# Minibinder design against a putative pre-16S rRNA nuclease

The target is the putative pre-16S rRNA nuclease from Symbiobacterium thermophilum.

Target sequence: MRIGGLDVGEKTIGVALSDELGLTAQALEVIRRRSLEQDLARLDEIARHYGVVRWVVGMPRNMNGTYGPRAELTRAFMERLAGHSGLPVEAWDERLSTMAAERVLLEADVSRARRRKVIDKMAAAVILQGYLDARAARPPESFV

Starting binder: NVSGLSRAERMLAILAIAAEIIESGDKKEMEKKFKKYSKLLKELADGFTEKTIASIFRILFNDLEKEGDDKKVKALKKLYKKFIKLIQ

The two are predicted to dock like this:
Amino acid sequence: MRIGGLDVGEKTIGVALSDELGLTAQALEVIRRRSLEQDLARLDEIARHYGVVRWVVGMPRNMNGTYGPRAELTRAFMERLAGHSGLPVEAWDERLSTMAAERVLLEADVSRARRRKVIDKMAAAVILQGYLDARAARPPESFV
Amino acid sequence: NVSGLSRAERMLAILAIAAEIIESGDKKEMEKKFKKYSKLLKELADGFTEKTIASIFRILFNDLEKEGDDKKVKALKKLYKKFIKLIQ
Repeated sequence: MRIGGLDVGEKTIGVALSDELGLTAQALEVIRRRSLEQDLARLDEIARHYGVVRWVVGMPRNMNGTYGPRAELTRAFMERLAGHSGLPVEAWDERLSTMAAERVLLEADVSRARRRKVIDKMAAAVILQGYLDARAARPPESFV
Repeated sequence: NVSGLSRAERMLAILAIAAEIIESGDKKEMEKKFKKYSKLLKELADGFTEKTIASIFRILFNDLEKEGDDKKVKALKKLYKKFIKLIQ
């Protein structure tokens, strides 16, 4: 039983999966968005095949840390996903601006092909890993 | 300048630089690129634990194993050891 991680964009949805212990994230695929119904159907196929028991969705923020229209679209997607799948859906509220990361890489002269390949493919895995690490780091006293 | 990057943004940047360093799989080329990026890697990893660095590298390990790229997997294992020494 695994935790799924999602990076929901305008044109794509990045998908990552945890291992069965909920410790490590792995990039699975990037869904090319068509319609909401088709997107949700693909996520159902993944959830059924891999045994996904919850979705963690990265909450997009502007570079200054504020929420904008993309956050509202993400919340709407999360509501539809929860209703459609019947699975728990949780927001992970940590900023991941691919533009901010890409700027640093560009200034460091990292190749364009490397930046695009890694950023597009790994963003969901990075989101999911942050969630898993935060769960593991919770103080024991807060749970006893 | 890495100031203002989130934890996730720093993780993603480290992933991209690691992929760049191991691209050729050649030891001499990797050493040259590691030296080139060592200061930036240290800045990006500031405040990260060894567990966090291991998590970053595991994401890339899993992707390379899925692709069946044994040469890059071996190179990434070597880079991981150099990276851990860098941040100590």

All structures and binding changes described here are computed predictions for each variant, not measurements.

Candidate 1. Binder Ser6 goes to Gln and Glu9 to Met. Ser6 hydrogen-bonds to the backbone of target Arg95, while Glu9, in the first helix, forms a salt bridge with Arg95 and a hydrogen bond to the Ser97 backbone. The pair appears highly detrimental to predicted binding, and the starting design remains the template. No reliable bound arrangement emerges. Methionine cannot replace a carboxylate's polar interactions, which may explain the loss, though Gln6 could contribute.

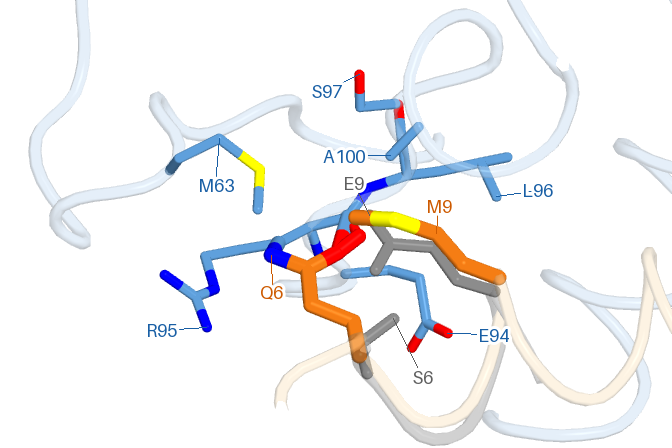
Binder Glu9 to Met and Ser6 to Gln near target Glu94, Arg95, Leu96 and Ser97, with old side chains gray, new ones orange and target residues blue. These views use one predicted model apiece and draw its polar contacts as dashes; a bond that most other predictions lack is treated as absent in the text.

Candidate 2. Binder Leu12 goes to Ile and Ile59 to Val. Leu12 sits among target Leu96, Val118, Ile119, Met122 and Val126; Ile59, in the third helix, meets Ala125, Val126 and Gln129. This binder is predicted to stick far worse than the template and is dropped. Its position on the target is uncertain. Both mutations preserve hydrophobicity, so shape is the likely issue: one moves a branch toward the backbone and the other shortens the side chain.

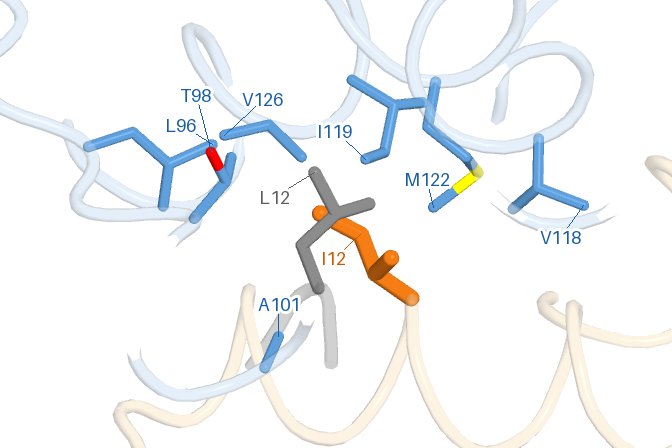
Binder Leu12 to Ile among target Leu96, Val118, Ile119, Met122 and Val126.

Candidate 3. Binder Asn1 goes to Ser and Asn62 to Leu. The terminal Asn1 only grazes target Val104, and Asn62 lies against Gln26. Introducing these mutations raises predicted affinity, and this candidate becomes the template. Ser1 brushes target Arg103, Val104 and Glu107, while Leu62 keeps the Gln26 contact. These small differences do not explain the gain.

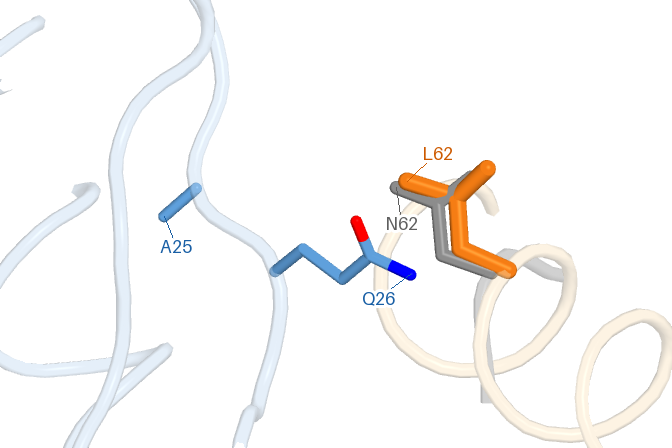
Binder Asn62 to Leu beside target Ala25 and Gln26.

Candidate 4. Binder Glu9, which pairs with target Arg95 and bonds to Ser97, goes to Arg, and Leu62, next to target Gln26, goes to Phe. The combination appears detrimental to modelled binding and is not kept. Phe62 still meets Gln26. Arg9 bonds to the Arg95 backbone and reaches Ala100, but the salt bridge and Ser97 hydrogen bond are gone, as is the bond from binder Gly4 to Arg95. Placing a positive charge beside a target arginine is the more evident liability.

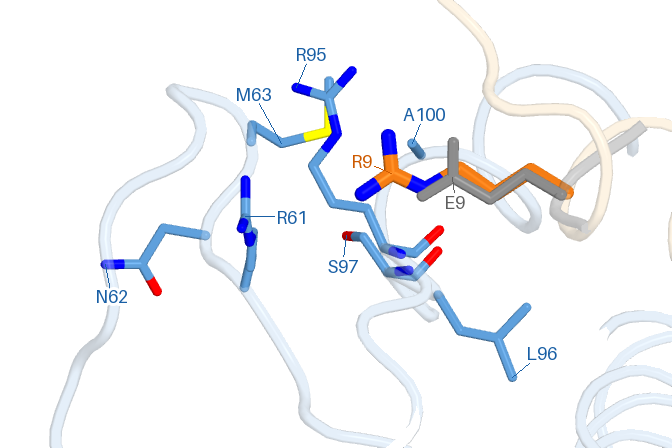
Binder Glu9 to Arg near target Arg95, Leu96, Ser97 and Ala100.

Candidate 5. Binder Leu62 goes to Ser and Asp63 to Tyr. Leu62 touches target Gln26, while Asp63 contacts Met122 and forms a salt bridge with Lys121. The binder bearing both is expected to stick better than the template, and replaces it. Ser62 retains Gln26, Tyr63 spans target Lys117, Lys121 and Met122, and binder Leu60 now reaches Met122. The salt bridges from binder positions 63 and 67 to Lys121 both disappear. An aromatic ring lying along the nonpolar stems of the lysines plausibly outweighs those exposed charge pairs.

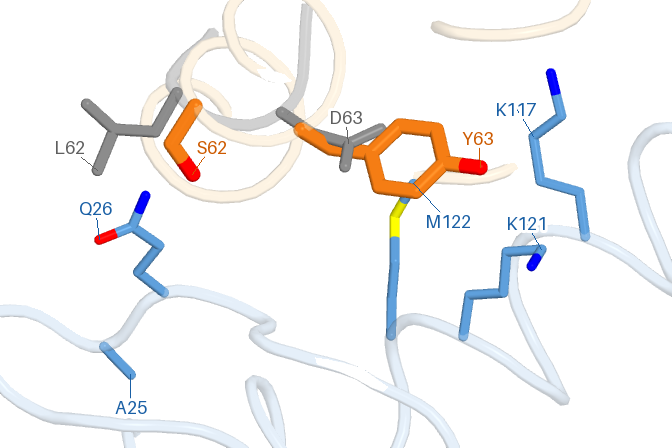
Binder Asp63 to Tyr and Leu62 to Ser with target Gln26, Lys117, Lys121 and Met122.

Candidate 6. Binder Ala8 goes to Ile and Glu9 to Asp. Ala8 touches target Glu94 and Leu96, with a backbone hydrogen bond to Glu94, and Glu9 engages Arg95, Leu96 and Ser97. Introducing the pair leaves predicted affinity about the same, so the template stays. Ile8 gives up its hydrogen bond and Leu96 but reaches target Val126 and Ile127. Asp9 preserves the Arg95 salt bridge and Ser97 hydrogen bond, suggesting that the carboxylate matters more than side-chain length.

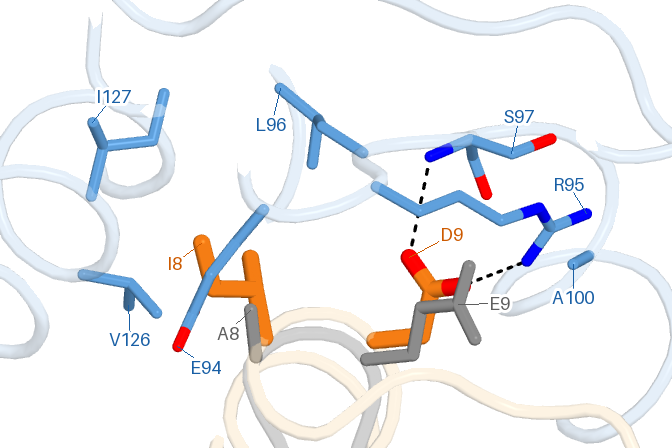
Binder Glu9 to Asp and Ala8 to Ile with target Glu94, Arg95, Ser97, Val126 and Ile127.

Candidate 7. Binder Leu5 goes to Met and Tyr37 to Phe. Leu5 covers target Ala100 and Val104. Tyr37, in the second helix, rests against Ala108 and Val110 and hydrogen-bonds to the backbone of Ala108 and Asp109. These mutations appear detrimental to predicted binding and are discarded. Met5 keeps only Val104, Phe37 keeps only Ala108, and several binder contacts with Arg95 vanish, including the Glu9 salt bridge. Either the missing tyrosine hydroxyl or a displaced N-terminal loop could be responsible.

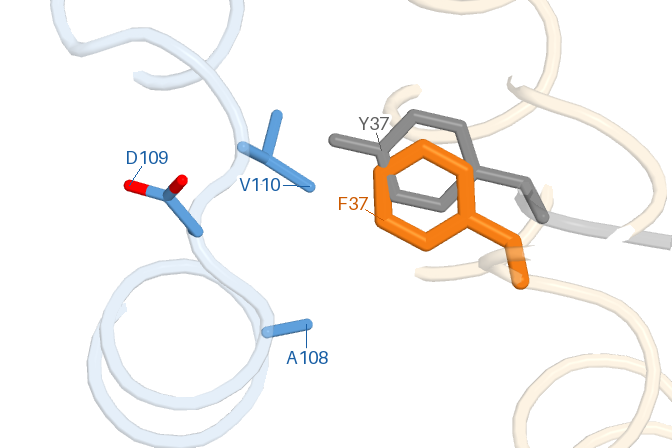
Binder Tyr37 to Phe beside target Ala108, Asp109 and Val110.

Candidate 8. Binder Leu12, nestled against target Leu96, Val118 and Ile119, goes to Gly, and Glu23, salt-bridged to target Arg114, goes to Asn. This binder is predicted to stick far worse than the template, which is retained. The model cannot place it with confidence. Glycine probably leaves a cavity in the hydrophobic center and loosens the first helix, while asparagine removes a complementary charge.

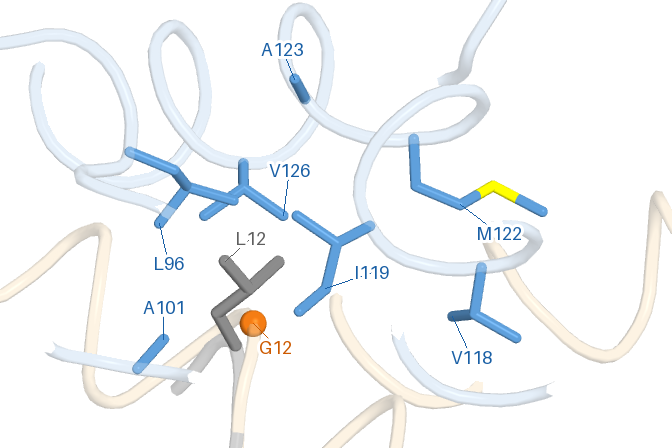
Binder Leu12 to Gly among target Leu96, Val118, Ile119 and Met122.

Candidate 9. Binder Ser55, which touches target Gln129, goes to Ala, and Tyr63, which covers target Lys117, Lys121 and Met122, goes to Ser. Introducing both lowers predicted affinity, and the template stands. Ala55 still meets Gln129. Ser63 hydrogen-bonds to Lys121 and binder Glu67 regains its salt bridge there, but the ring's broad contact is lost, along with that of binder Leu60 with Met122. This patch seems to prefer nonpolar coverage to extra polar links.

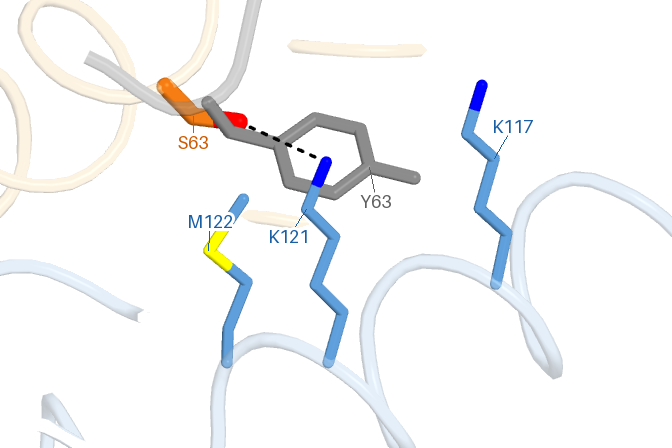
Binder Tyr63 to Ser beside target Lys117, Lys121 and Met122.

Candidate 10. In the binder's first helix, Ala13 goes to Val and Leu15 to Ile. Ala13 scarcely reaches target Leu105, and Leu15 contacts Met122. The pair appears beneficial to predicted binding and is carried forward as the template. Val13 fits against target Ala101, Val104 and Leu105, while Ile15 shifts to Val118 and binder Ile17 draws back from Leu105. Valine likely fills hydrophobic space that alanine leaves open, although Ile15 may share the credit.

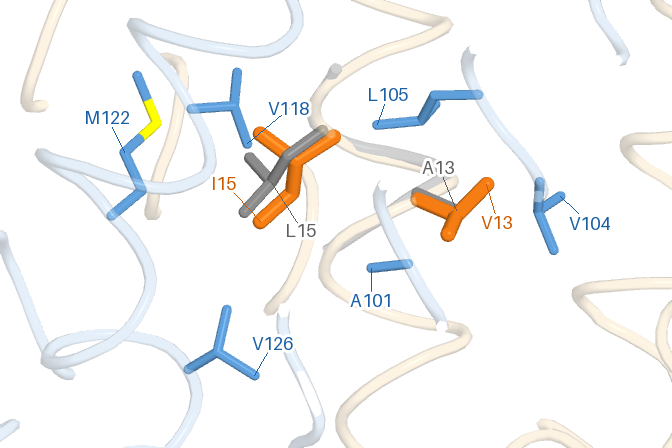
Binder Leu15 to Ile and Ala13 to Val with target Ala101, Val104, Leu105, Val118 and Met122.

Candidate 11. Binder Arg7 goes to Leu and Glu23 to Arg. Each original residue forms a salt bridge, Arg7 with target Asp133 and Glu23 with target Arg114. The resulting binder is expected to stick worse than the template and is set aside. Leu7 merely skims target Glu94, and Arg23 puts a positive charge close to Arg114. Binder Glu20 also loses its hydrogen bonds to Ser111, and Tyr37 its bond to Asp109. Repulsion may be unsettling this whole edge of the interface.

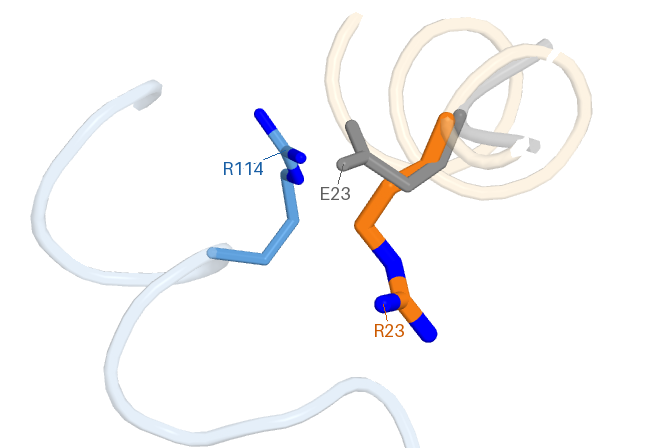
Binder Glu23 to Arg beside target Arg114.

Candidate 12. Binder Ala16 goes to Gln and Lys66 to Tyr. Ala16 sits against target Leu105 and Val118, while Lys66 hydrogen-bonds to the backbone of Ala27 and Leu28. Introducing these mutations sharply lowers predicted affinity, so neither is kept. Gln16 reaches target Ile119 and the Arg115 backbone, but binder Leu12 and Ile15 lose Val118, and Val13 loses Val104. Tyr66 finds no stable partner. The larger, polar glutamine may wedge the helix away from the target, compounding the loss of the lysine's bonds.

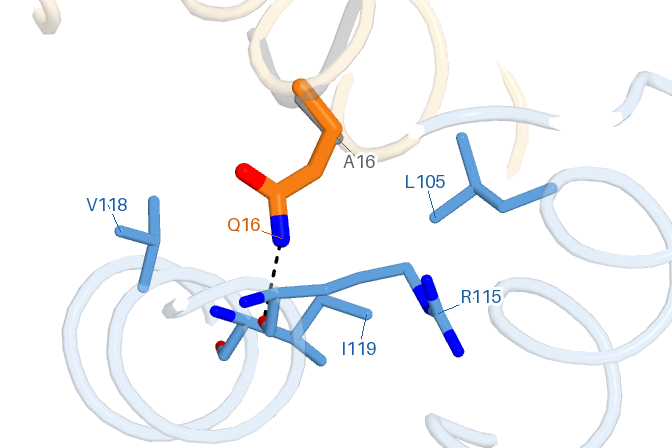
Binder Ala16 to Gln among target Leu105, Arg115, Val118 and Ile119.

Candidate 13. Binder Leu5 goes to Trp and Ile59 to Tyr. Leu5 lies over target Ala100 and Val104, and Ile59 against Met122, Ala125, Val126 and Gln129. The combination appears highly detrimental to modelled binding, and the template is unchanged. There is no trustworthy complex to inspect. One or both rings may be too bulky for surfaces that aliphatic side chains already fit closely.

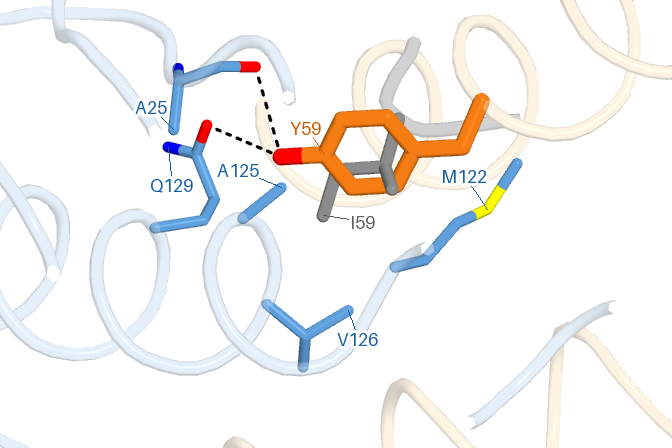
Binder Ile59 to Tyr near target Met122, Ala125, Val126 and Gln129.

Candidate 14. Binder Gly4, whose backbone bonds to target Arg95, goes to Ser, and Ile15, in contact with target Val118, goes to Thr. This binder is predicted to stick worse than the template and is not adopted. Ser4 keeps the hydrogen bond, Thr15 touches Val118 and Met122, and binder Glu20 loses its bond to the Ser111 backbone. The contacts give no clear explanation, though a hydroxyl in nonpolar surroundings or a less flexible loop could be costly.

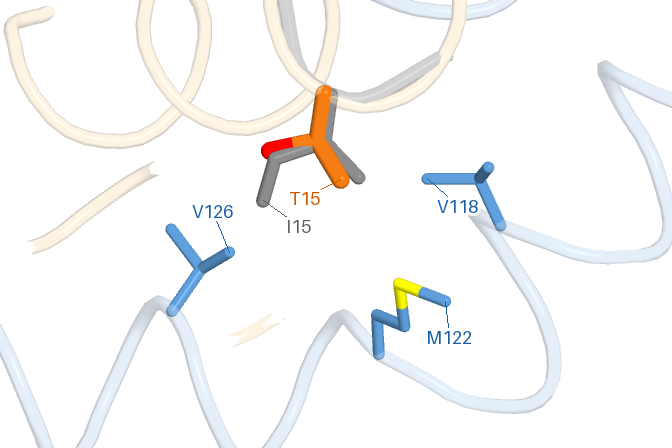
Binder Ile15 to Thr near target Val118, Met122 and Val126.

Candidate 15. Binder Arg7, paired with target Asp133, goes to Asp, and Ile17, at the fringe of target Leu105 and Val110, goes to Val. Introducing both keeps predicted affinity roughly level, and the template stays. Asp7 only brushes target Glu94, Val17 remains peripheral, and binder Leu5 loses Ala100. The Asp133 salt bridge therefore looks dispensable, which points to position 23 as the likelier source of the loss in candidate 11.

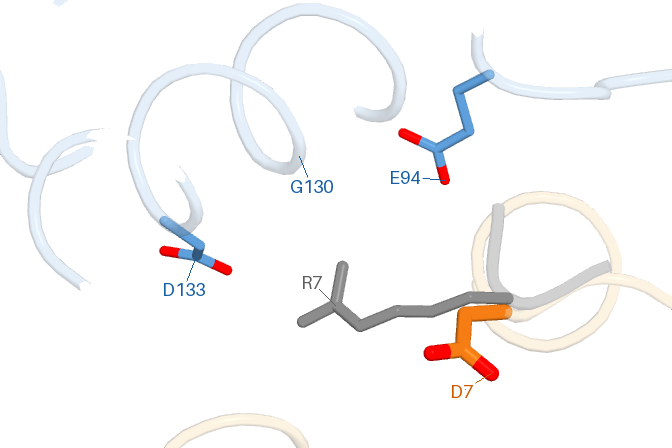
Binder Arg7 to Asp near target Glu94, Gly130 and Asp133.

Candidate 16. Binder Glu9 goes to Ile and Ile59 to Val. Glu9 makes its polar links to target Arg95 and Ser97, and Ile59 spans Met122, Ala125, Val126 and Gln129. The pair appears strongly detrimental to predicted binding and is dropped. Ile9 touches target Leu96 and Ala101 without either polar link, and Val59 retains only Ala125. Binder Gly4, Leu5 and Arg7 lose contacts too. Both sites probably suffer, since each also features in other large predicted losses, though neither is tested alone.

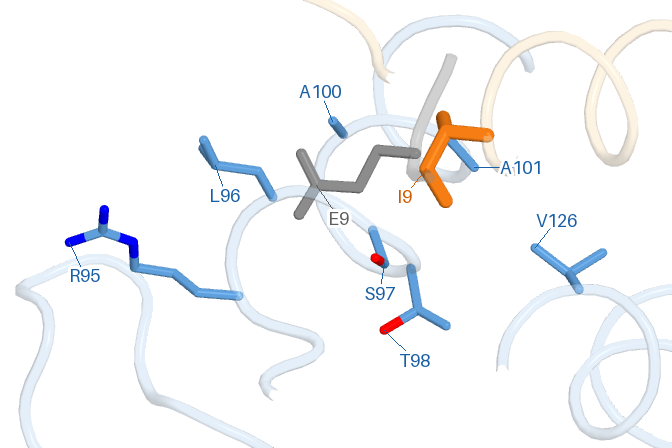
Binder Glu9 to Ile near target Arg95, Leu96, Ser97 and Ala101.

Candidate 17. Binder Val13, against target Ala101, Val104 and Leu105, goes to Leu, and Leu40, just within reach of target Ala108, goes to Phe. The binder bearing these is expected to stick about as well as the template, which remains in place. Leu13 keeps the same partners and Phe40 meets Val104 and Ala108, but binder Leu5 loses Ala100 and Glu20 loses its bond to the Ser111 backbone. The added bulk seems to be tolerated, with gains and losses perhaps cancelling.

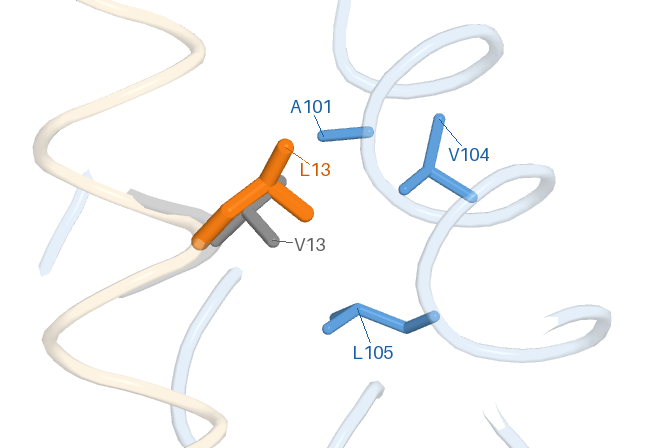
Binder Val13 to Leu beside target Ala101, Val104 and Leu105.

Candidate 18. In the binder's third helix, Ser55 goes to Ala and Arg58 to Asn. Ser55 touches target Gln129, and Arg58 leans on Thr24. Introducing the pair raises predicted affinity, making this the template. Ala55 keeps Gln129, Asn58 only grazes target Thr24 and Ala25, and binder Ser62 settles against Gln26. The contacts say little about why, although alanine may steady the helix and a shorter residue at 58 may ease its approach. The presence of Ala55 here also suggests that losing Tyr63 is the problem in candidate 9.

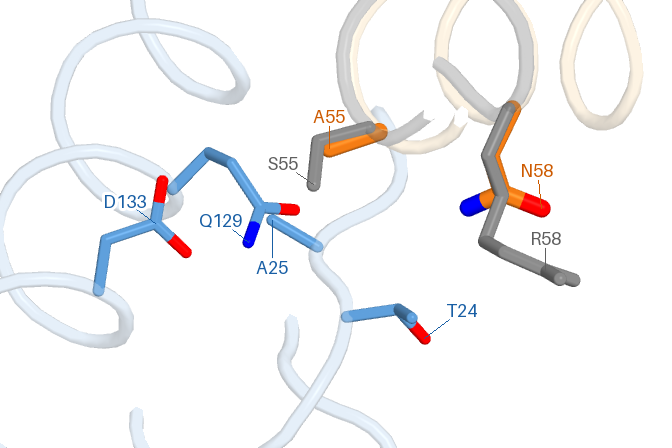
Binder Ser55 to Ala and Arg58 to Asn with target Thr24, Ala25, Gln129 and Asp133.

Candidate 18 is the best design overall, with a confidently modelled interface and far better predicted binding than the start. It carries Asn1 to Ser, Ala13 to Val, Leu15 to Ile, Ser55 to Ala, Arg58 to Asn, Asn62 to Ser and Asp63 to Tyr.

Final binder: SVSGLSRAERMLVIIAIAAEIIESGDKKEMEKKFKKYSKLLKELADGFTEKTIAAIFNILFSYLEKEGDDKKVKALKKLYKKFIKLIQ

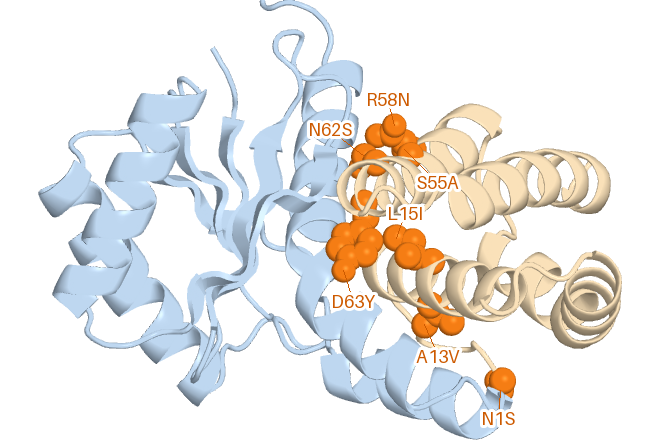
The final complex, with the target pale blue, the binder pale orange and side chains that differ from the start shown as orange spheres.

The predictions favor a closely fitted aliphatic center, with the caution that every mutation is tested alongside another. Binder Leu12 belongs against target Leu96, Val118, Ile119 and Val126, and Ile59 against Met122, Ala125 and Val126. Binder position 13 suits valine or leucine facing target Ala101, Val104 and Leu105. Binder position 15 is best left hydrophobic, position 16 small and position 5 leucine. Binder Tyr63 provides favored aromatic coverage of target Lys117, Lys121 and Met122.

Around that center, the predictions favor a carboxylate at binder position 9 for target Arg95 and Ser97, and acidic residues at 20 and 23 for target Arg114. The hydrogen bonds from binder Tyr37 and Lys66 to the target backbone look worth preserving, whereas binder positions 7, 8, 17 and 40 appear more forgiving. The changes to avoid are positive charges facing target Arg95 or Arg114, nonpolar replacements for binder Glu9, reshaping binder Leu12 or Ile59, and added bulk at binder positions 5 and 16.